# Designing a minibinder against toxin CcdB

The target is toxin CcdB from Burkholderiales: MARFDVYANPGKHATTTPYLLNVQSDLLDDLGSCVVIPLRRLSDFPNVKLSAHLTPVFEINGENYLLETPKLGAVPRRVLKHAVASLTHEHAKITAALDFLFHGY

The starting minibinder: SDEDLDELLRIAAEVFRELLAEIREEHRDSGMPNAELALELAERARAYFEERGYPERAIELATDPPGHIIALANGKMTRAEVIEAYRESQ

Folding the sequences together gives this model.
């Protein structure tokens, strides 16, 4: 399990948010939980209001997904089986979204 | 009611602002990664509301997921936007 790996969402909202993005620091691997942000399938929700800074959009397997940064939370580490993709190449946008959430202009 | 939720969110945002300042002071030298900071905020905010007798439903709305309240506290979302987001998840 590496930072910015993408996992299938095991939860009840998997239809609308099929993936969870691991944003937990690799230095904190010893915790029994993992900090994740849901990825929402953009095509299913045309009324979603976008913020390019707070909720960036990423392509995964040819479809666009909205990073729902304000919905970050923890899941038990054991429910994240194997990564289905990686967004490591987008690390700058992901960390910028987290920084934007936590810093007033 | 929407007015009760609005007031809860206003209070939660104030609580998060205070807790964020406290945590950053406690970790001034080492820092804390933002993702983990969000969870620490939620944990302390839950304790704050529990000590004051808030019902579990209100505590959940004010702390889970913590990012909505962080966004409120930092001016990135309005309370109206957060209320709409909560309605979507119902």
């Amino acid at each position: 399990m590496a930072r910015f790996d993408v996992y299938a969402n095991p939860g009840k909202h998997a239809t609308t948010t099929p993936y969870l993005l691991n944003v937990q620091s690799d230095l904190l691997d010893d915790l029994g939980s993992c900090v994740v942000i849901p990825l929402r399938r953009l095509s299913d929700f045309p009324n979603v209001k976008l913020s390019a800074h707070l909720t960036p959009v990423f392509e995964i397997n040819g479809e666009n997904y909205l990073l729902e940064t304000p919905k970050l939370g923890a899941v038990p580490r054991r429910v994240l089986k194997h990564a289905v993709a990686s967004l490591t190449h987008e690390h700058a946008k992901i960390t910028a979204a987290l920084d934007f959430l936590f810093h007033g202009y | 009611s929407d007015e009760d939720l609005d007031e809860l969110l206003r209070i939660a945002a104030e609580v998060f602002r205070e807790l964020l300042a406290e945590i950053r002071e406690e970790h001034r030298d080492s820092g804390m990664p933002n993702a983990e900071l969000a969870l620490e905020l939620a944990e302390r905010a839950r304790a704050y509301f529990e000590e004051r007798g808030y019902p579990e439903r209100a505590i959940e709305l004010a702390t889970d997921p913590p990012g909505h309240i962080i966004a409120l506290a930092n001016g990135k979302m309005t309370r109206a936007e957060v209320i709409e987001a909560y309605r979507e998840s119902q």

Nothing here is measured in a laboratory; every structure and binding outcome is a computational prediction.

## 1. L8F and P65Y

Do the binder swaps L8F and P65Y undermine what the starting design already does well? No, they are predicted to build on it.

Position 8, in helix 1, has no lasting target contact with either side chain. In a binder loop, P65 rests against target K71, whereas Y65 only grazes target L72. These contacts do not explain the gain, and neither swap can take sole credit. Both carry forward into the parent, the best design so far, against which the next variant is judged.

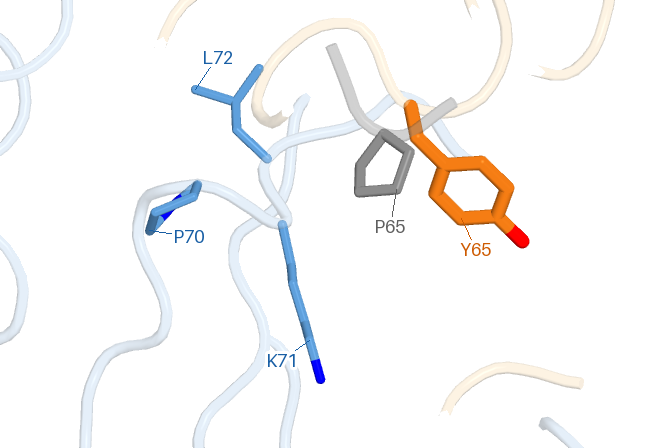
P65Y with target P70, K71 and L72, showing the old side chain in gray, the new in orange and target residues in blue. In every panel, a dashed line is a polar contact in that particular model; some don't hold up in repeat predictions, and the text doesn't count them.

## 2. R17Y and S89Q

Will the target be bound less tightly after R17Y and S89Q? Yes, far less tightly, by prediction.

In the parent, R17 of helix 1 makes no persistent target contact, while S89 of helix 5 has a backbone hydrogen bond to target H13. The variant cannot be placed reliably on the target, so the cause stays unknown. Neither swap is kept.

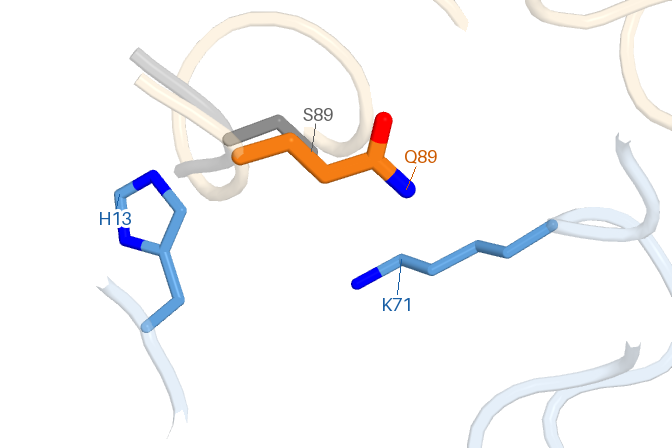
S89Q with target H13 and K71, the variant overlaid on the parent's pose.

## 3. L37Y

Would L37Y make the design bind any differently from the parent? Yes, it is expected to bind more weakly.

Leucine and tyrosine at this helix 2 position both lie against target F102, and binder E36 even regains a hydrogen bond to the backbone of target S25. The contacts leave the decline unexplained, though a bulkier, more polar side chain may fit less well beside that phenyl ring. Leucine stays.

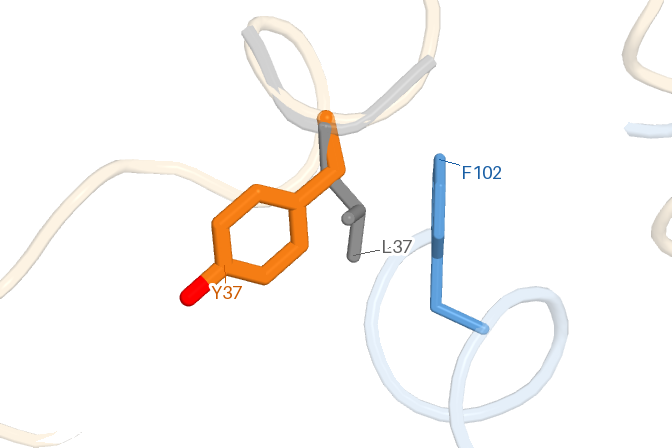
L37Y with target F102.

## 4. H68L

Is it true that H68L leaves binding unaffected? No, predicted binding rises.

In helix 4, binder H68 leans on target P70 and K71. Leucine lets go of K71 but keeps both the packing and the backbone-to-backbone hydrogen bond with P70. Binder A35, L39 and A71 also pick up target V23, A74 and P70, respectively. A nonpolar side chain plausibly suits the proline ring and lets its neighbors settle closer. This variant becomes the parent.

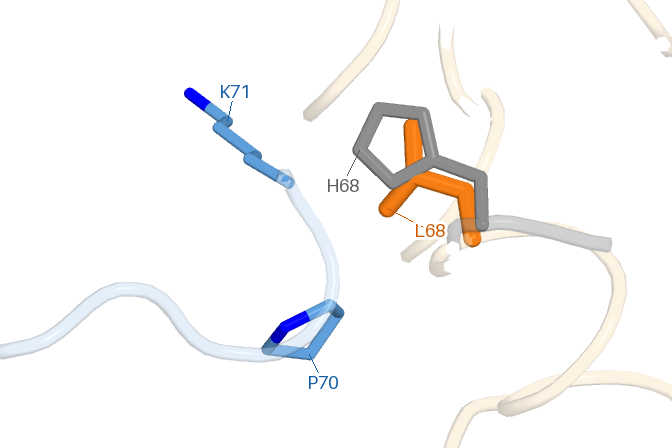
H68L with target P70 and K71.

## 5. E36F

Does E36F undermine the parent's hold on the target? Yes, severely, according to the prediction.

Binder E36, in helix 2, lies along target S25 and L28 and hydrogen-bonds to the S25 backbone. With phenylalanine, no trustworthy bound arrangement emerges. A rigid, nonpolar ring may be a poor substitute for a flexible chain with a polar tip at this target loop. The swap is dropped.

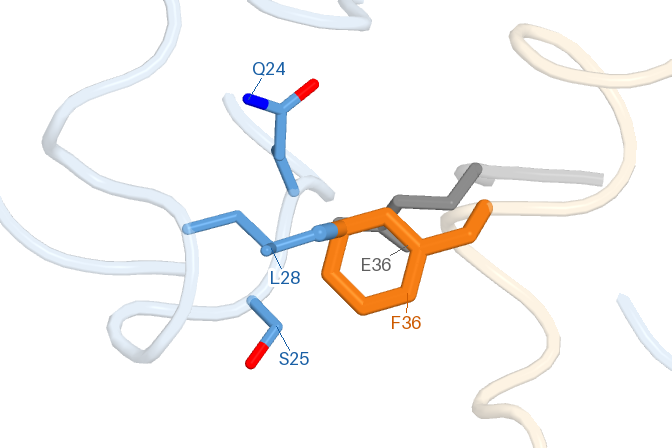
E36F with target Q24, S25 and L28.

## 6. L68Y

Will the target be held less tightly after L68Y? Yes, modelled binding weakens.

Tyrosine preserves this helix 4 position's backbone bond and packing with target P70, and reaches target K71 too. Meanwhile binder A71 leaves target P70, and binder E88 loses its salt bridge to target K71, though it also escapes the like charge of target E68. Histidine and tyrosine both touch K71 and both trail leucine, suggesting that an aliphatic side chain fits better than a polar ring. The parent keeps L68.

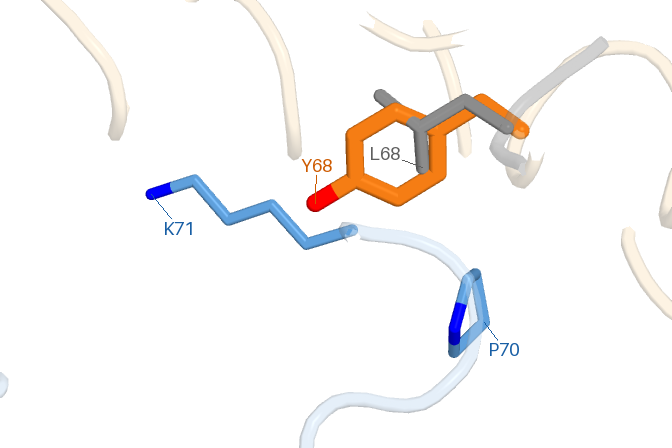
L68Y with target P70 and K71.

## 7. K76N

Would K76N change how strongly the target is bound? No, the prediction is essentially the same.

Binder K76, in a loop, rests on target F100. Asparagine instead hydrogen-bonds to the F100 backbone and touches target L54, while binder L39 loses target A74. The exchange appears to be an even one, and the parent retains lysine.

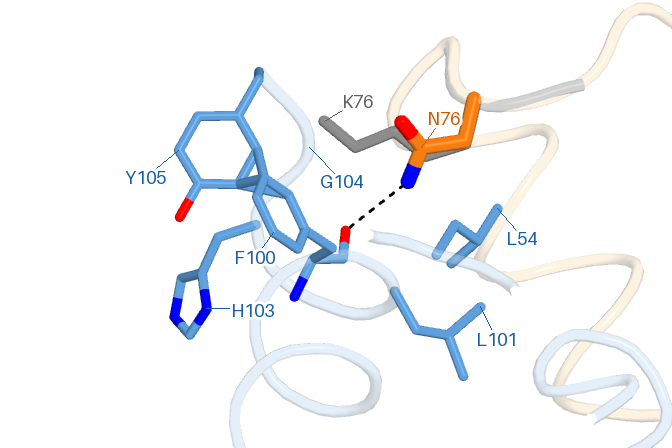
K76N with target L54, F100, L101, H103, G104 and Y105.

## 8. E36G

Is binding indifferent to E36G? No, computed binding drops steeply.

Glycine removes the side chain that lies against target S25 and L28, and it may loosen binder helix 2 as well. The variant has no dependable placement to inspect. Since both a large ring and no side chain fare badly, glutamate's combination of reach, polarity and helical preference probably matters. E36 remains.

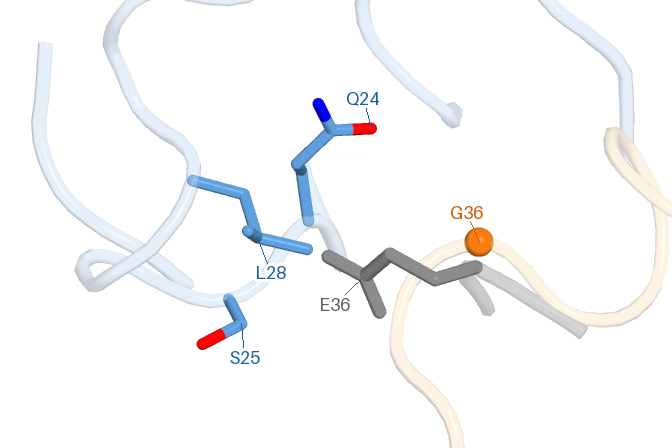
E36G with target Q24, S25 and L28, the variant overlaid on the parent's pose.

## 9. A35E and L68Y

Do A35E and L68Y together erode what the parent does well? Yes, they are predicted to weaken it.

Binder A35, in helix 2, sits against target V23 and V35. Glutamate keeps these, adds target Q24 and S25, bonds to the S25 backbone and forms a salt bridge with target R3. Binder Y68 again reaches target K71, while binder L39, A71 and E88 lose contacts. L68Y already hurts alone, so we learn only that the extra contacts of E35 fail to rescue it. Both swaps are discarded.

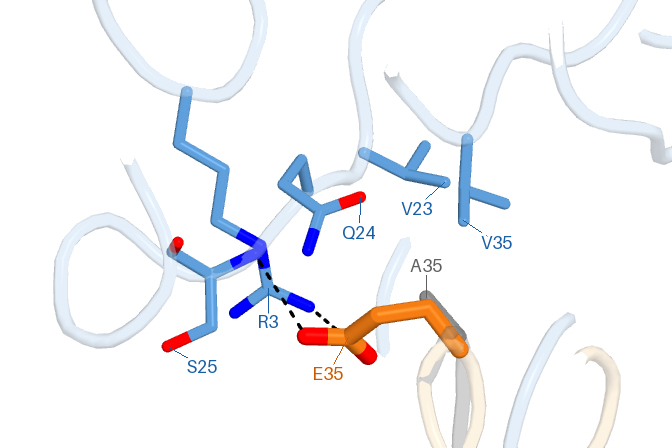
A35E with target R3, V23, Q24, S25 and V35.

## 10. P66Y

Will P66Y loosen the grip on the target? Yes, the expected grip is weaker.

Binder P66, at the start of helix 4, only brushes target L72 and G73; tyrosine presses against both. Binder L20 and A38 gain target F102, but binder L37 loses it and L39 loses target A74. The larger ring may shift the interface, and proline often suits the first turn of a helix. Proline stays.

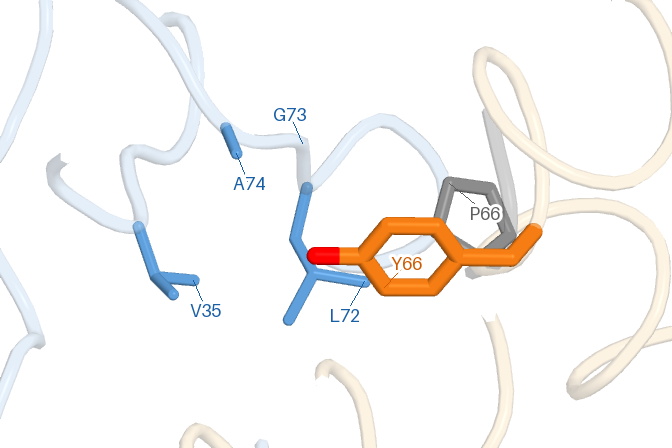
P66Y with target V35, L72, G73 and A74.

## 11. A85I

Would the design bind any differently with A85I? No, essentially no differently in the prediction.

In helix 5, isoleucine turns alanine's glancing contact with target K71 into real packing, and binder N74 gains target G104. In return, binder E88 parts from target K71 and E68, and binder A71 from target P70. The same losses accompany L68Y, so they need not weaken predicted binding by themselves. The parent is unchanged.

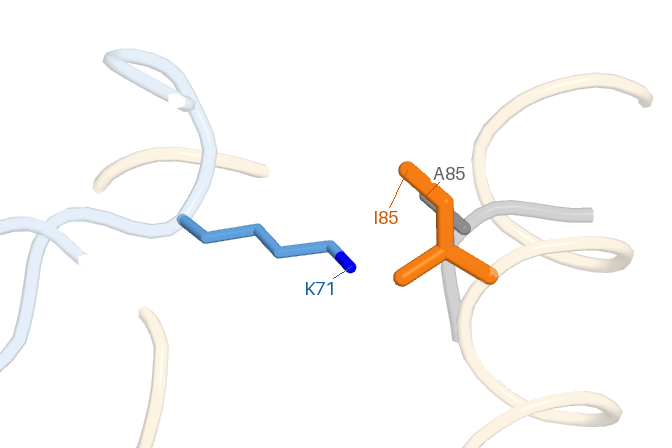
A85I with target K71.

## 12. L20F and L68G

Is it true that L20F and L68G leave binding as it is? No, predicted binding falls a long way.

In helix 1, binder L20 skims target F102, whereas F20 lies against target Y105. Binder R24 moves its hydrogen bond from the backbone of target F102 to that of Y105. Binder G68 keeps the backbone bond to target P70, but neither it nor A71 packs there any longer, and binder E88 loses its salt bridge with target R40. Uncovering the proline is a plausible cost, although the swaps cannot be judged separately. Neither carries forward.

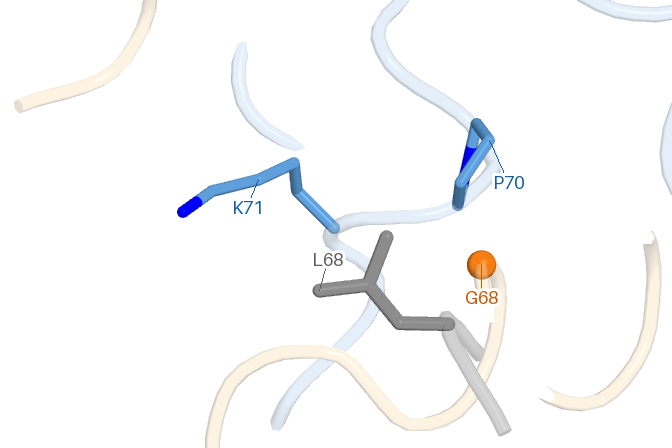
L68G with target P70 and K71.

## 13. N34D and R46G

Do N34D and R46G undermine the parent's strengths? No, in the computation they add to them.

Both lie in binder helix 2, where position 46 has no stable target contact before or after. D34 still touches target L98 and F102, but trades asparagine's hydrogen bond to target D99 for a normally unfavorable meeting of like charges. Elsewhere, binder L39 loses target A74, and binder G67 gains a backbone-to-backbone hydrogen bond with target L72. That bond might outweigh the repulsion, but either swap could be responsible. Both enter the parent.

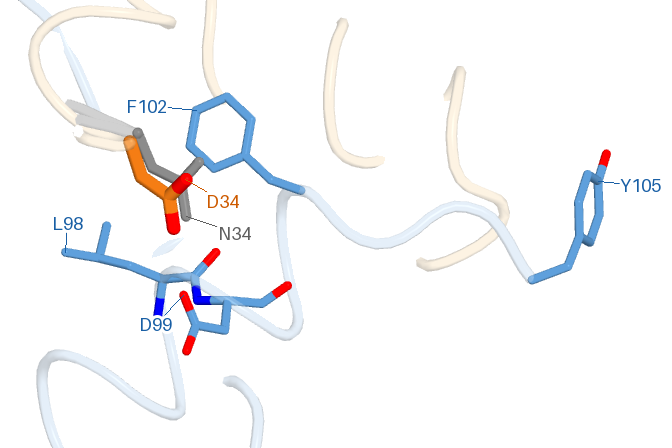
N34D with target L98, D99, F102 and Y105.

## 14. N74I

Will the target be bound less tightly after N74I? Yes, predicted binding is much weaker.

From helix 4, binder N74 hydrogen-bonds to the backbone of target L101 and F102 and lies against target H103 and G104. Isoleucine touches L101 and F102, but its side chain cannot make those bonds; binder E36 also loses target L28. A new bond from binder R24 to target H103 does not compensate. The backbone of these hydrophobic target residues apparently needs a polar partner, and N74 is retained.

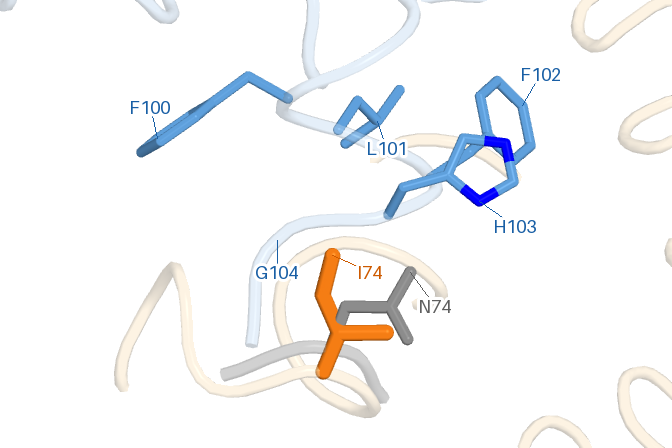
N74I with target F100, L101, F102, H103 and G104.

## 15. E84I

Would E84I leave the design binding any differently from the parent? Yes, it is modelled to bind more strongly.

Binder E84, in helix 5, has no consistent partner on the target. Isoleucine settles against target V48, while binder E81 also reaches V48 and binder M77 meets target L50. A branched hydrocarbon suits valine, and it likely extends the interface along this loop's nonpolar side chains. The swap joins the parent.

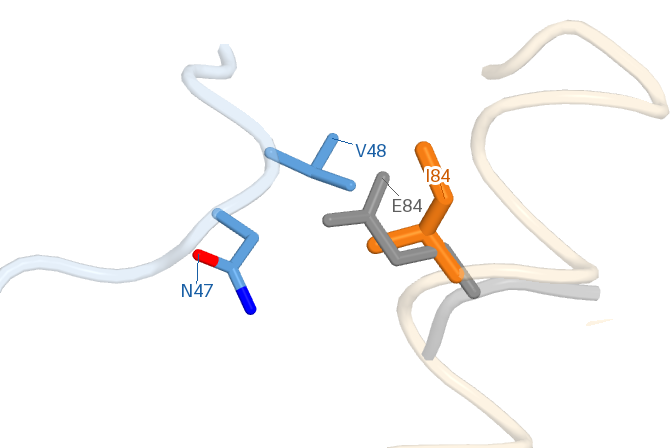
E84I with target N47 and V48.

## 16. A71I

Is binding unaffected by A71I? No, it is predicted to drop sharply.

Binder A71, in helix 4, touches target P70. Isoleucine adds target L54 and L101, and helix 2 gains contacts with target V23 and S25. Yet binder E81 and I84 both come away from target V48. The added bulk may act as a wedge, gaining local contacts while lifting helix 5 off the target. Alanine stays.

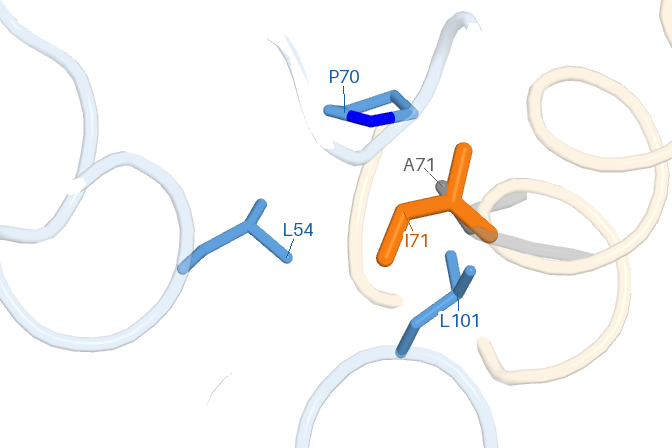
A71I with target L54, P70 and L101.

## 17. D34Y and Y65H

Do D34Y and Y65H undercut what the parent does well? Yes, the predicted loss is large.

In the parent, D34 of helix 2 sits against target F102 and near target D99, while loop residue Y65 scarcely reaches target L72. The variant's position on the target is too uncertain to read contacts from. Tyrosine might crowd position 34, but neither swap is tested alone. The parent stands.

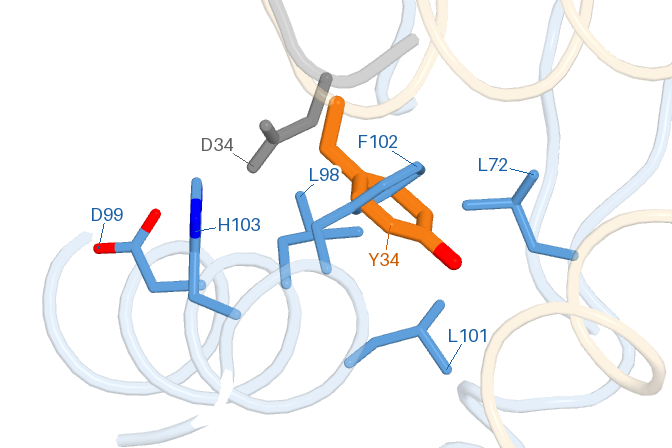
D34Y with target L72, L98, D99, L101, F102 and H103, the variant overlaid on the parent's pose.

## The design and what CcdB asks of it

The best design overall is variant 15, which carries L8F, N34D, R46G, P65Y, H68L and E84I. It is predicted to bind far better than the start, with a confidently modelled interface.

Its sequence: SDEDLDEFLRIAAEVFRELLAEIREEHRDSGMPDAELALELAERAGAYFEERGYPERAIELATDYPGLIIALANGKMTRAEVIIAYRESQ

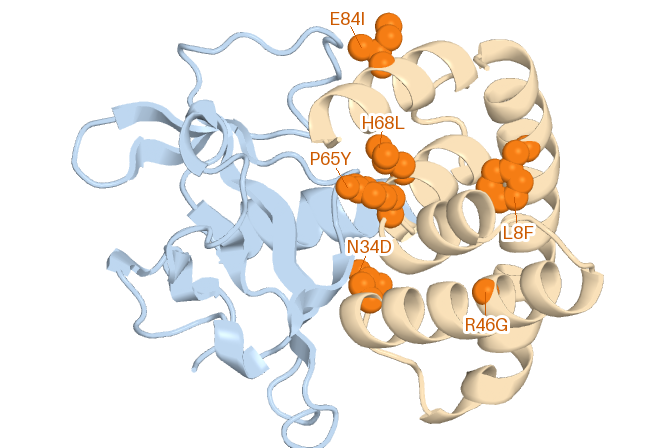
The whole final complex, with the target in pale blue, the binder in pale orange and side chains that differ from the start as orange spheres.

The predictions favor a close fit of binder helix 4 against target P70 and L72, with backbone hydrogen bonds from binder L68 and G67, respectively. Position 68 does best with leucine among the residues tried, and position 71 prefers small alanine to isoleucine. Helix 5 benefits from a hydrophobic residue at 84 facing target V48, while binder E88 pairs with target R40 and K71.

Around target L101 and F102, the favored design combines nonpolar packing from binder L37 and I70 with hydrogen bonds to the target backbone from binder N74 and R24. Glutamate is preferred at binder position 36, beside target S25 and L28. Positions 76 and 85 tolerate the swaps tried, while L8F with P65Y, and N34D with R46G, are supported only as pairs.

The predictions argue against replacing binder N74 with isoleucine, replacing E36 with phenylalanine or glycine, adding bulk at 71, or putting tyrosine at 37, 66 or 68. Several of these swaps add contacts and still lose, so judge a new contact together with whatever it displaces.